# Fitting a nanobody to an acidic helix beside a proline-rich loop

The target is a DUF4806 domain-containing protein from Clupeocephala, and the binder is a nanobody. The site poses a mixed problem. One helix offers acidic side chains next to a small greasy patch, and a loop rich in proline runs alongside. A good binder has to satisfy charge, fill shallow apolar ground and grip a loop with few side chains to hold.

Every structure and every outcome here is computed: a model's prediction, not a laboratory measurement, decides how each candidate fares.

Target sequence: MGEMAEGRTPASGPATNQGPFPVQLPITNEEDFNEAEALLKTEAVRQKMIARLAMVGGTSSTCMIRRMLAAALTNGLACKFSWAGKAYKHSEAKLPFRDTCLQDCMFVASRQCDRKLTQQTFSDIVKNWLRYAPWRAGGLKKN

Starting binder sequence: QVQLQESGGGLVQPGGSLRLSCAASGTTYRIYLMGWYRQAPGKERELVASITSNGYTIYAESVEGRFTISRDNVKNTLYLQMNSLKPEDTAMYYCRDEVRDSWGQGTQVTVSS

Predicted complex (target, then binder):
């Protein structure tokens, strides 16, 4: 159990900054998503992602969370996800979003902006946004 | 499946240099987040450095400024340039595909007089 914590990147001293934010947003495909997930297991990167997402803002928590989702994922990639990983209409298996590092970063960032936000409210907003991705611009079922 | 093979280890005097290589095969196109780890006798394996597909790097504090991780995406090869080697750097060095959770078999680096 404690060995999971030892998988984190050790804290570096002042390191040479090698360009922009380590995860390119929005993420456009599954392979890049998997790389982002692996990198987000590093606490320093996780904190940078939380800070980046918290800057998105919005007029309400629902608006803010939707804007975070859109900033993080293209709609084409979003169509490949569901909350629990179940496919819609017998299409290919969906990727589960519930247990991702990115989902956790979004929830933490959202809580920084809305201290009363519950996990249930957050997850319901995300579930809904993922469910309707095919009917948005860049989705498979628009119109 | 990715298969990883390290090379370039050996015996070197303190202050010397070595360059490790890790050849990746069994993938059709691209390697992603890759890392070098090391394990000294009686110790747990520790991260030395990692690099993303875009070239963003992270280093352990103990090696920063002395080691350089790099990659050649055409050859699917990961490198670790190790300069100013110290006896404390003596370890078995492993490369890892962080996305696929695949490990190489390791290459020994020994730094001694």

Numbering is sequential along each chain, not an antibody scheme. On the target, Glu31, Asp32, Asn34 and Glu35 form the polar side of the helix, Ala38 and Leu39 the greasy patch, and residues 14 to 22 the loop. In the starting binder, Tyr32 and Leu33 (CDR1), Thr52 and Ser53 (CDR2) and Val99 (CDR3) meet the helix. Tyr56 and Ile58 (CDR2) reach Pro22 and Thr42.

Each candidate is compared with the parent sequence, the best design so far, and takes its place only if predicted to be better.

## Y56V with E98W

In the parent sequence, Tyr56 in CDR2 lies against the target's Pro22, while Glu98 in CDR3 only grazes Ala38. This candidate changes both. With the parent sequence as the baseline, the pair is predicted to lower affinity for the target. The model settles on no reliable placement, so there are no new contacts to read. Losing the aromatic ring beside proline may contribute, but the two replacements are not separated.

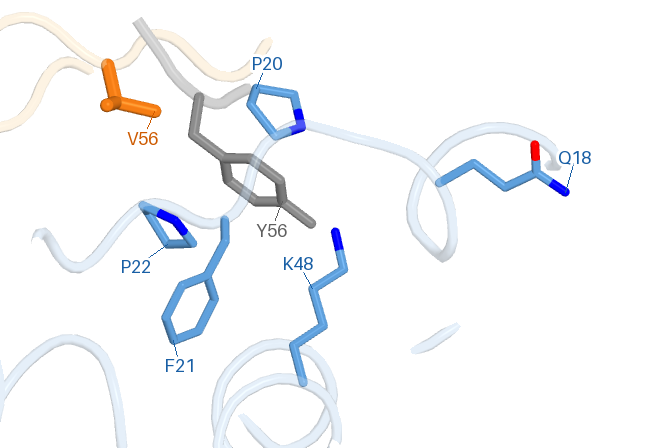
Y56V near the target's Pro20, Pro22 and Lys48, with the old side chain in gray, the new one in orange and target residues in blue. The close-ups each come from a single predicted structure, whose polar contacts are dashed; some don't hold up in repeat predictions, and the text doesn't count them.

## Y59Q

Tyr59, late in CDR2, has no steady contact with the target in the parent sequence. The replacement swaps its aromatic ring for a polar amide. Relative to the parent sequence, Y59Q is predicted to weaken the association with the target. The placement is again unreliable, and the contacts do not explain the result.

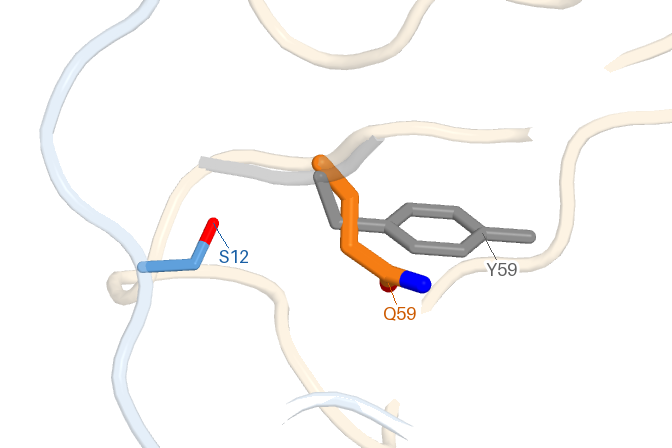
Y59Q laid onto the parent's pose, with the target's Ser12 drawn.

## I58L

Ile58 in CDR2 rests against the target's Thr42. Leucine is equally greasy but branches differently. Of the two, the parent sequence and the I58L variant, the better predicted binder is the parent sequence. No dependable pose emerges for Leu58. Since size and polarity hardly change, a difference in shape is the likeliest reason, though the contacts cannot confirm it.

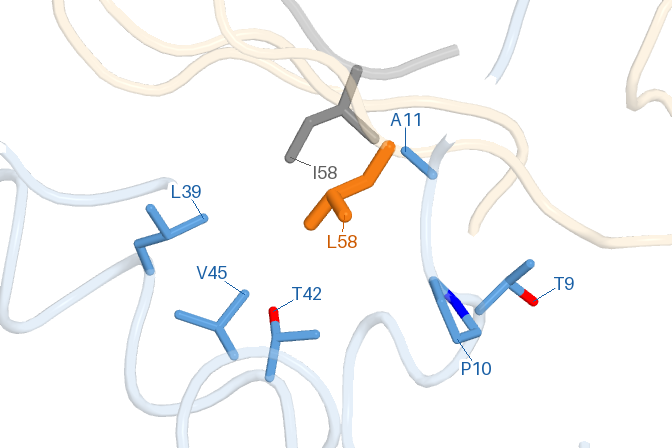
I58L near the target's Leu39, Thr42 and Val45.

## T52A with E98L

Thr52 in CDR2 sits against the target's Leu39, and Glu98 in CDR3 grazes Ala38. One replacement trims a side chain; the other exchanges a charged one for a greasy one. The predicted interface of this candidate is likely far better than that of the parent sequence, so both replacements carry forward. Ala52 still meets Leu39 and Leu98 still only grazes Ala38, but the binder shifts on the target, and the side chain of Asn54 gains a hydrogen bond to the backbone of Phe21. Removing a negative charge near an acidic helix may help, yet the pair leaves each share unknown.

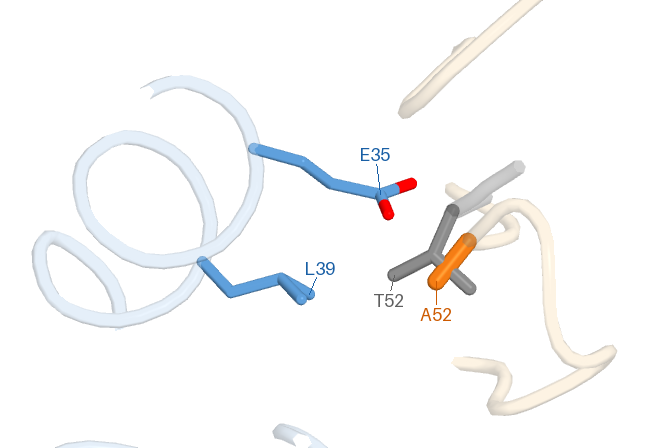
T52A beside the target's Glu35 and Leu39.

## S53R

Ser53 in CDR2 makes two kinds of hydrogen bond to the target's Glu35, one from its backbone and one from its side chain. Arginine brings a long, positively charged side chain to this acidic spot. With S53R, the binder is expected to bind less tightly. Yet Arg53 forms salt bridges with Asp32 and Glu35 and keeps the backbone hydrogen bond, while Asn54 newly meets Pro22 and Tyr56 meets Gln18. These contacts look favorable and do not explain the prediction.

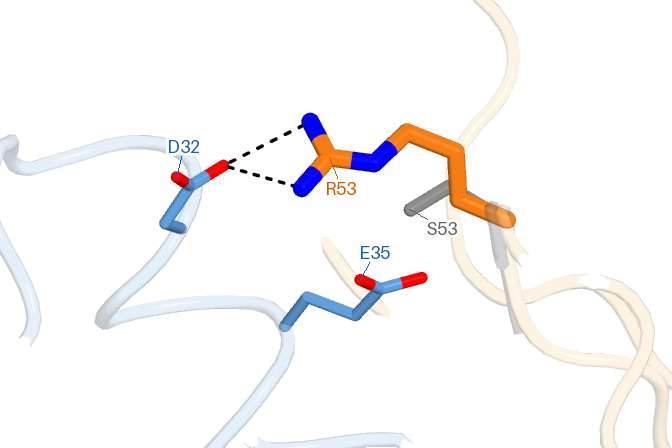
S53R facing the target's Asp32 and Glu35.

## L33I with Y59F

Leu33 in CDR1 hydrogen-bonds to the target's Glu35 through its backbone and lies against Glu35, Ala38 and Leu39. Tyr59 still has no steady contact. With the parent sequence as the baseline, this pair is predicted to lower affinity for the target. The binder shifts; Ile33 keeps the backbone bond but loses Ala38, and Phe59 just brushes Ala15. Poorer cover of the greasy patch is a plausible reason, though Y59F may share the cost.

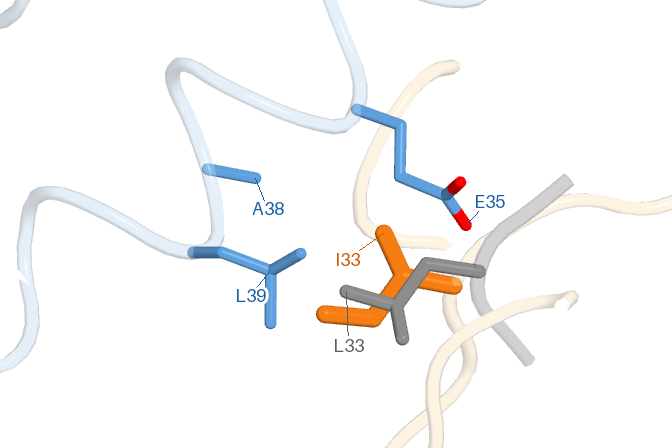
L33I against the target's Glu35, Ala38 and Leu39.

## L33Y

The same Leu33 is now replaced alone, by a larger aromatic residue that also carries a hydroxyl. Relative to the parent sequence, L33Y is predicted to strengthen the association with the target, and it carries forward. Tyr33 keeps the backbone hydrogen bond to Glu35 and its contacts with Glu35, Ala38 and Leu39. The binder shifts again, and Tyr56 now also meets Lys48. A broad ring with a polar end plausibly suits a patch that is part greasy, part polar.

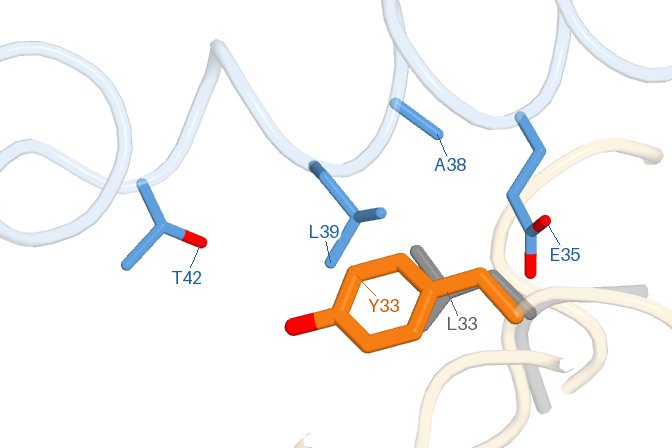
L33Y with the target's Glu35, Ala38, Leu39 and Thr42.

## Y33Q with S53F

Tyr33 now covers Glu35, Ala38 and Leu39, and Ser53 keeps its two kinds of hydrogen bond to Glu35. This candidate puts a polar amide at 33 and a bulky ring at 53. Of the two, the parent sequence and this variant, the better predicted binder is the parent sequence, by a wide margin. No trustworthy pose remains. Phe53 cannot offer Ser53's side-chain hydrogen bond and Gln33 lacks an aromatic ring, so either change could be at fault.

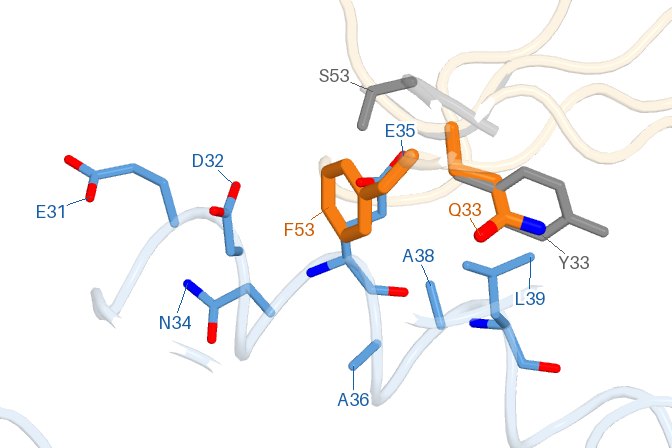
Y33Q and S53F laid onto the parent's pose, near the target's Glu35, Ala38 and Leu39.

## G55S with Y59V

Gly55 in CDR2 grazes the target's Gln18, and Tyr59 now grazes Thr16. The predicted interface of this candidate is likely about equal to that of the parent sequence, which stays in place. Ser55 still grazes Gln18, and Val59 touches Ala15 and Thr16 just as lightly. Little contact is exchanged, which fits the small effect.

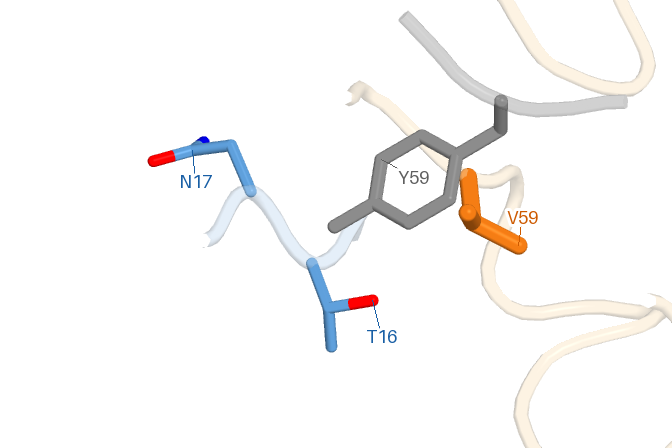
Y59V near the target's Thr16 and Asn17.

## Y56A

Tyr56 now spans the target's Pro22, Val45 and Lys48. Alanine removes nearly all of that side chain. With Y56A, the binder is expected to bind less tightly. Ala56 meets only Pro20 and Pro22. Nearby, Asn54 trades Pro20 for Pro22, Thr57 gains a backbone hydrogen bond to Asn17, and Ile58 reaches Asn17. The likely reason is the loss of the ring's reach to Val45 and Lys48, which these gains do not seem to repay.

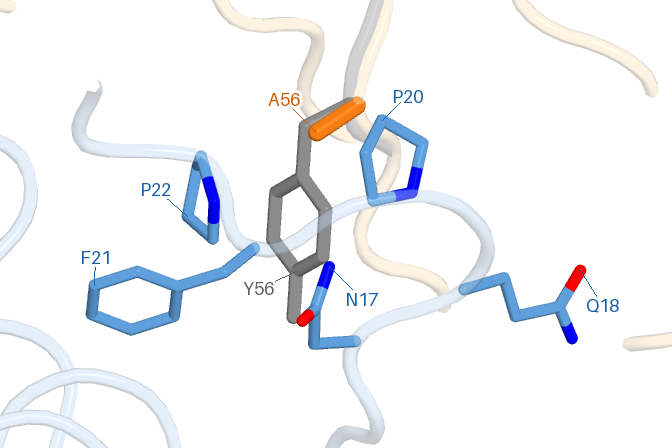
Y56A with the old binder laid onto the new pose, near the target's Asn17, Pro20 and Pro22.

## Y32T with Y33V

Tyr32 in CDR1 lies against the target's Glu31 and Glu35; Tyr33, beside it, covers Glu35, Ala38 and Leu39. Both aromatic rings go. With the parent sequence as the baseline, this pair is predicted to lower affinity for the target by a large amount. Thr32 only grazes Glu35, and Val33 keeps its neighbors but loses the backbone hydrogen bond. The binder shifts, costing Asn54 its contacts with Pro20 and Phe21 and Tyr56 its contact with Lys48. Arg30 gains a salt bridge with Glu31, evidently too little to compensate. Lost aromatic surface is a fair inference, but the two positions cannot be told apart.

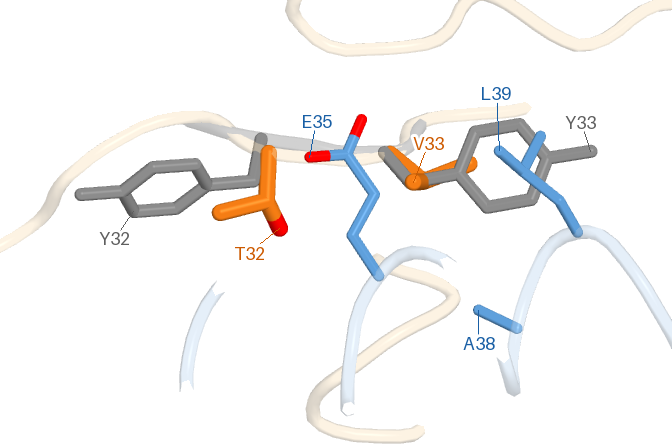
Y32T and Y33V with the old binder laid onto the new pose, near the target's Glu35, Ala38 and Leu39.

## S53Y with I58T

Ser53 holds Glu35 by hydrogen bonds, and Ile58 rests against Thr42. The candidate places a large ring at 53 and a small polar side chain at 58. Relative to the parent sequence, it is predicted to weaken the association with the target severely. The pose is not reliable. Bulk at 53 may be hard to fit so close to the helix, though I58T could also contribute.

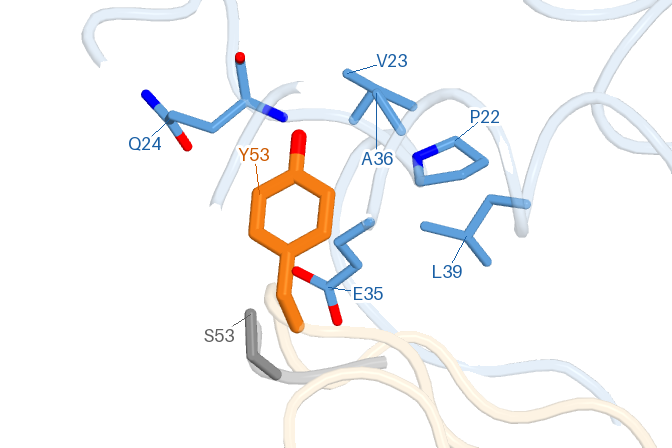
S53Y laid onto the parent's pose, near the target's Pro22, Glu35 and Leu39.

## R30N with I58V

Arg30 in CDR1 grazes the target's Asp32, and Ile58 rests against Thr42. One replacement removes a positive charge, the other a little greasy bulk. Of the two, the parent sequence and this variant, the better predicted binder is the parent sequence. Neither Asn30 nor Val58 holds a steady contact, and Asn54 loses Pro20. Lost charge near the acidic helix and lost reach toward Thr42 are both possible reasons.

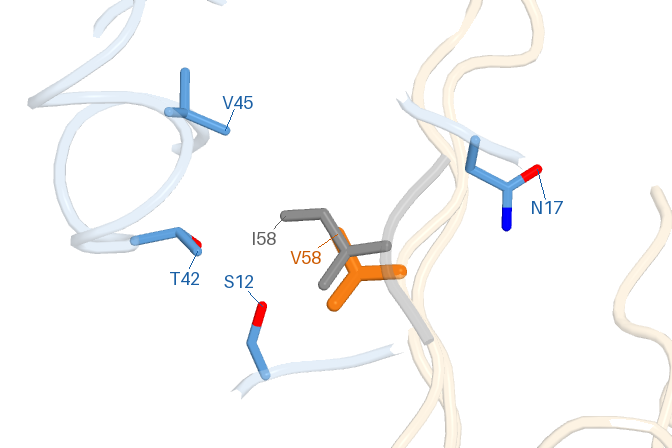
I58V near the target's Asn17, Thr42 and Val45.

## S53D with Y59R

Ser53 still hydrogen-bonds to Glu35, and Tyr59 grazes Thr16. This candidate brings a negative charge to 53 and a positive one to 59. Its predicted interface is likely far worse than that of the parent sequence. No firm pose results. Repulsion between Asp53 and the target's acidic Glu35 is a likely reason, with any effect of Y59R unresolved.

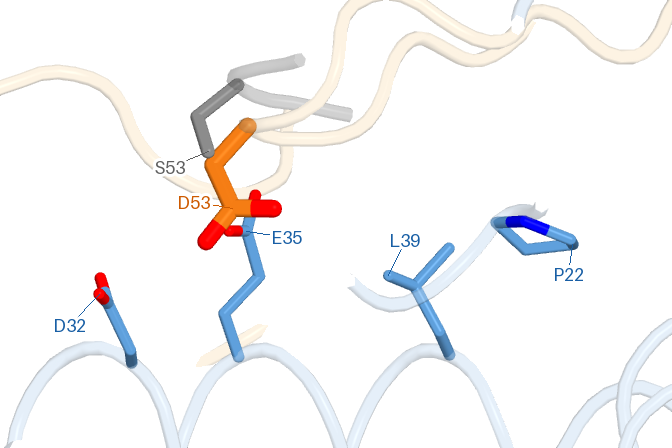
S53D laid onto the parent's pose, near the target's Asp32 and Glu35.

## I58A with Y59W

Ile58 rests against Thr42, and its neighbor Tyr59 grazes Thr16. The first is cut down; the second becomes a larger aromatic. With this pair, the binder is expected to bind more tightly, and both replacements carry forward. Ala58 only skims Pro14, Thr16 and Asn17. Trp59 forms hydrogen bonds to Thr16 through both backbone and side chain, and lies against Thr16, Asn17 and Gln18. The large ring's new hold on the loop plausibly outweighs the loss at 58, but the two were not tried apart.

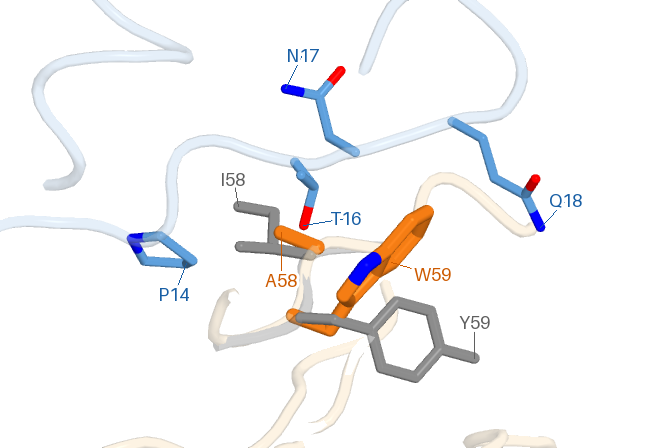
I58A and Y59W with the old binder laid onto the new pose, near the target's Pro14, Thr16, Asn17 and Gln18.

## L98F

Leu98 in CDR3 grazes the target's Ala38. Phenylalanine is also greasy, but larger and aromatic. With the parent sequence as the baseline, L98F is predicted to keep affinity for the target about where it was, so Leu98 stays. Phe98 grazes Ala38 just as lightly, which fits the absence of a clear change.

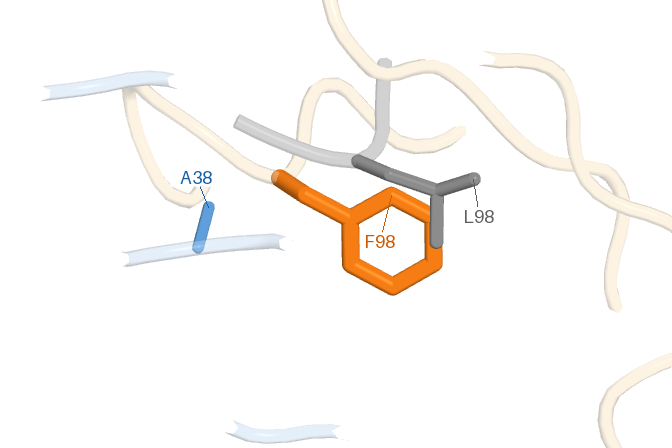
L98F beside the target's Ala38.

## The best design

The best design overall carries L33Y, T52A, I58A, Y59W and E98L, and is predicted to bind far more strongly than the starting binder.

Final binder sequence: QVQLQESGGGLVQPGGSLRLSCAASGTTYRIYYMGWYRQAPGKERELVASIASNGYTAWAESVEGRFTISRDNVKNTLYLQMNSLKPEDTAMYYCRDLVRDSWGQGTQVTVSS

In its confidently predicted interface, Tyr33 also hydrogen-bonds to Thr42, Tyr56 spans Asn17, Pro22, Val45 and Lys48, and the framework residue Leu47 meets Pro14.

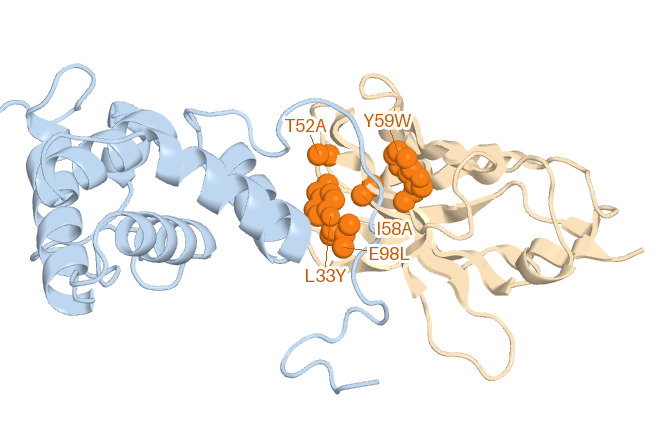
The whole final complex, with the target in pale blue, the binder in pale orange and the side chains that differ from the start as orange spheres.

## What this target wants from a binder

The predictions favor a broad aromatic at 33, over the helix's greasy patch: tyrosine improves on leucine by itself, while isoleucine, glutamine and valine all fare worse in pairs. Keeping Tyr32 beside it looks prudent, though its replacement was only tried together with Y33V.

At 53, they favor a small side chain that can hydrogen-bond to Glu35. Arginine alone is predicted to be worse despite its salt bridges, and candidates with phenylalanine, tyrosine or aspartate there fare far worse, each alongside a second change.

Along the loop, they favor keeping the tyrosine at 56, since alanine alone costs predicted affinity. Tryptophan at 59 appears to give the loop grip that smaller or polar residues lack, but its gain came together with I58A. At 58, leucine alone is unfavorable, and alanine is supported only beside Trp59.

Alanine at 52 and a greasy residue at 98 belong to a strongly favored pair whose shares are unknown; at 98, leucine and phenylalanine look interchangeable. The main things to avoid are bulk or negative charge at 53 and the loss of aromatic surface at 33 and 56.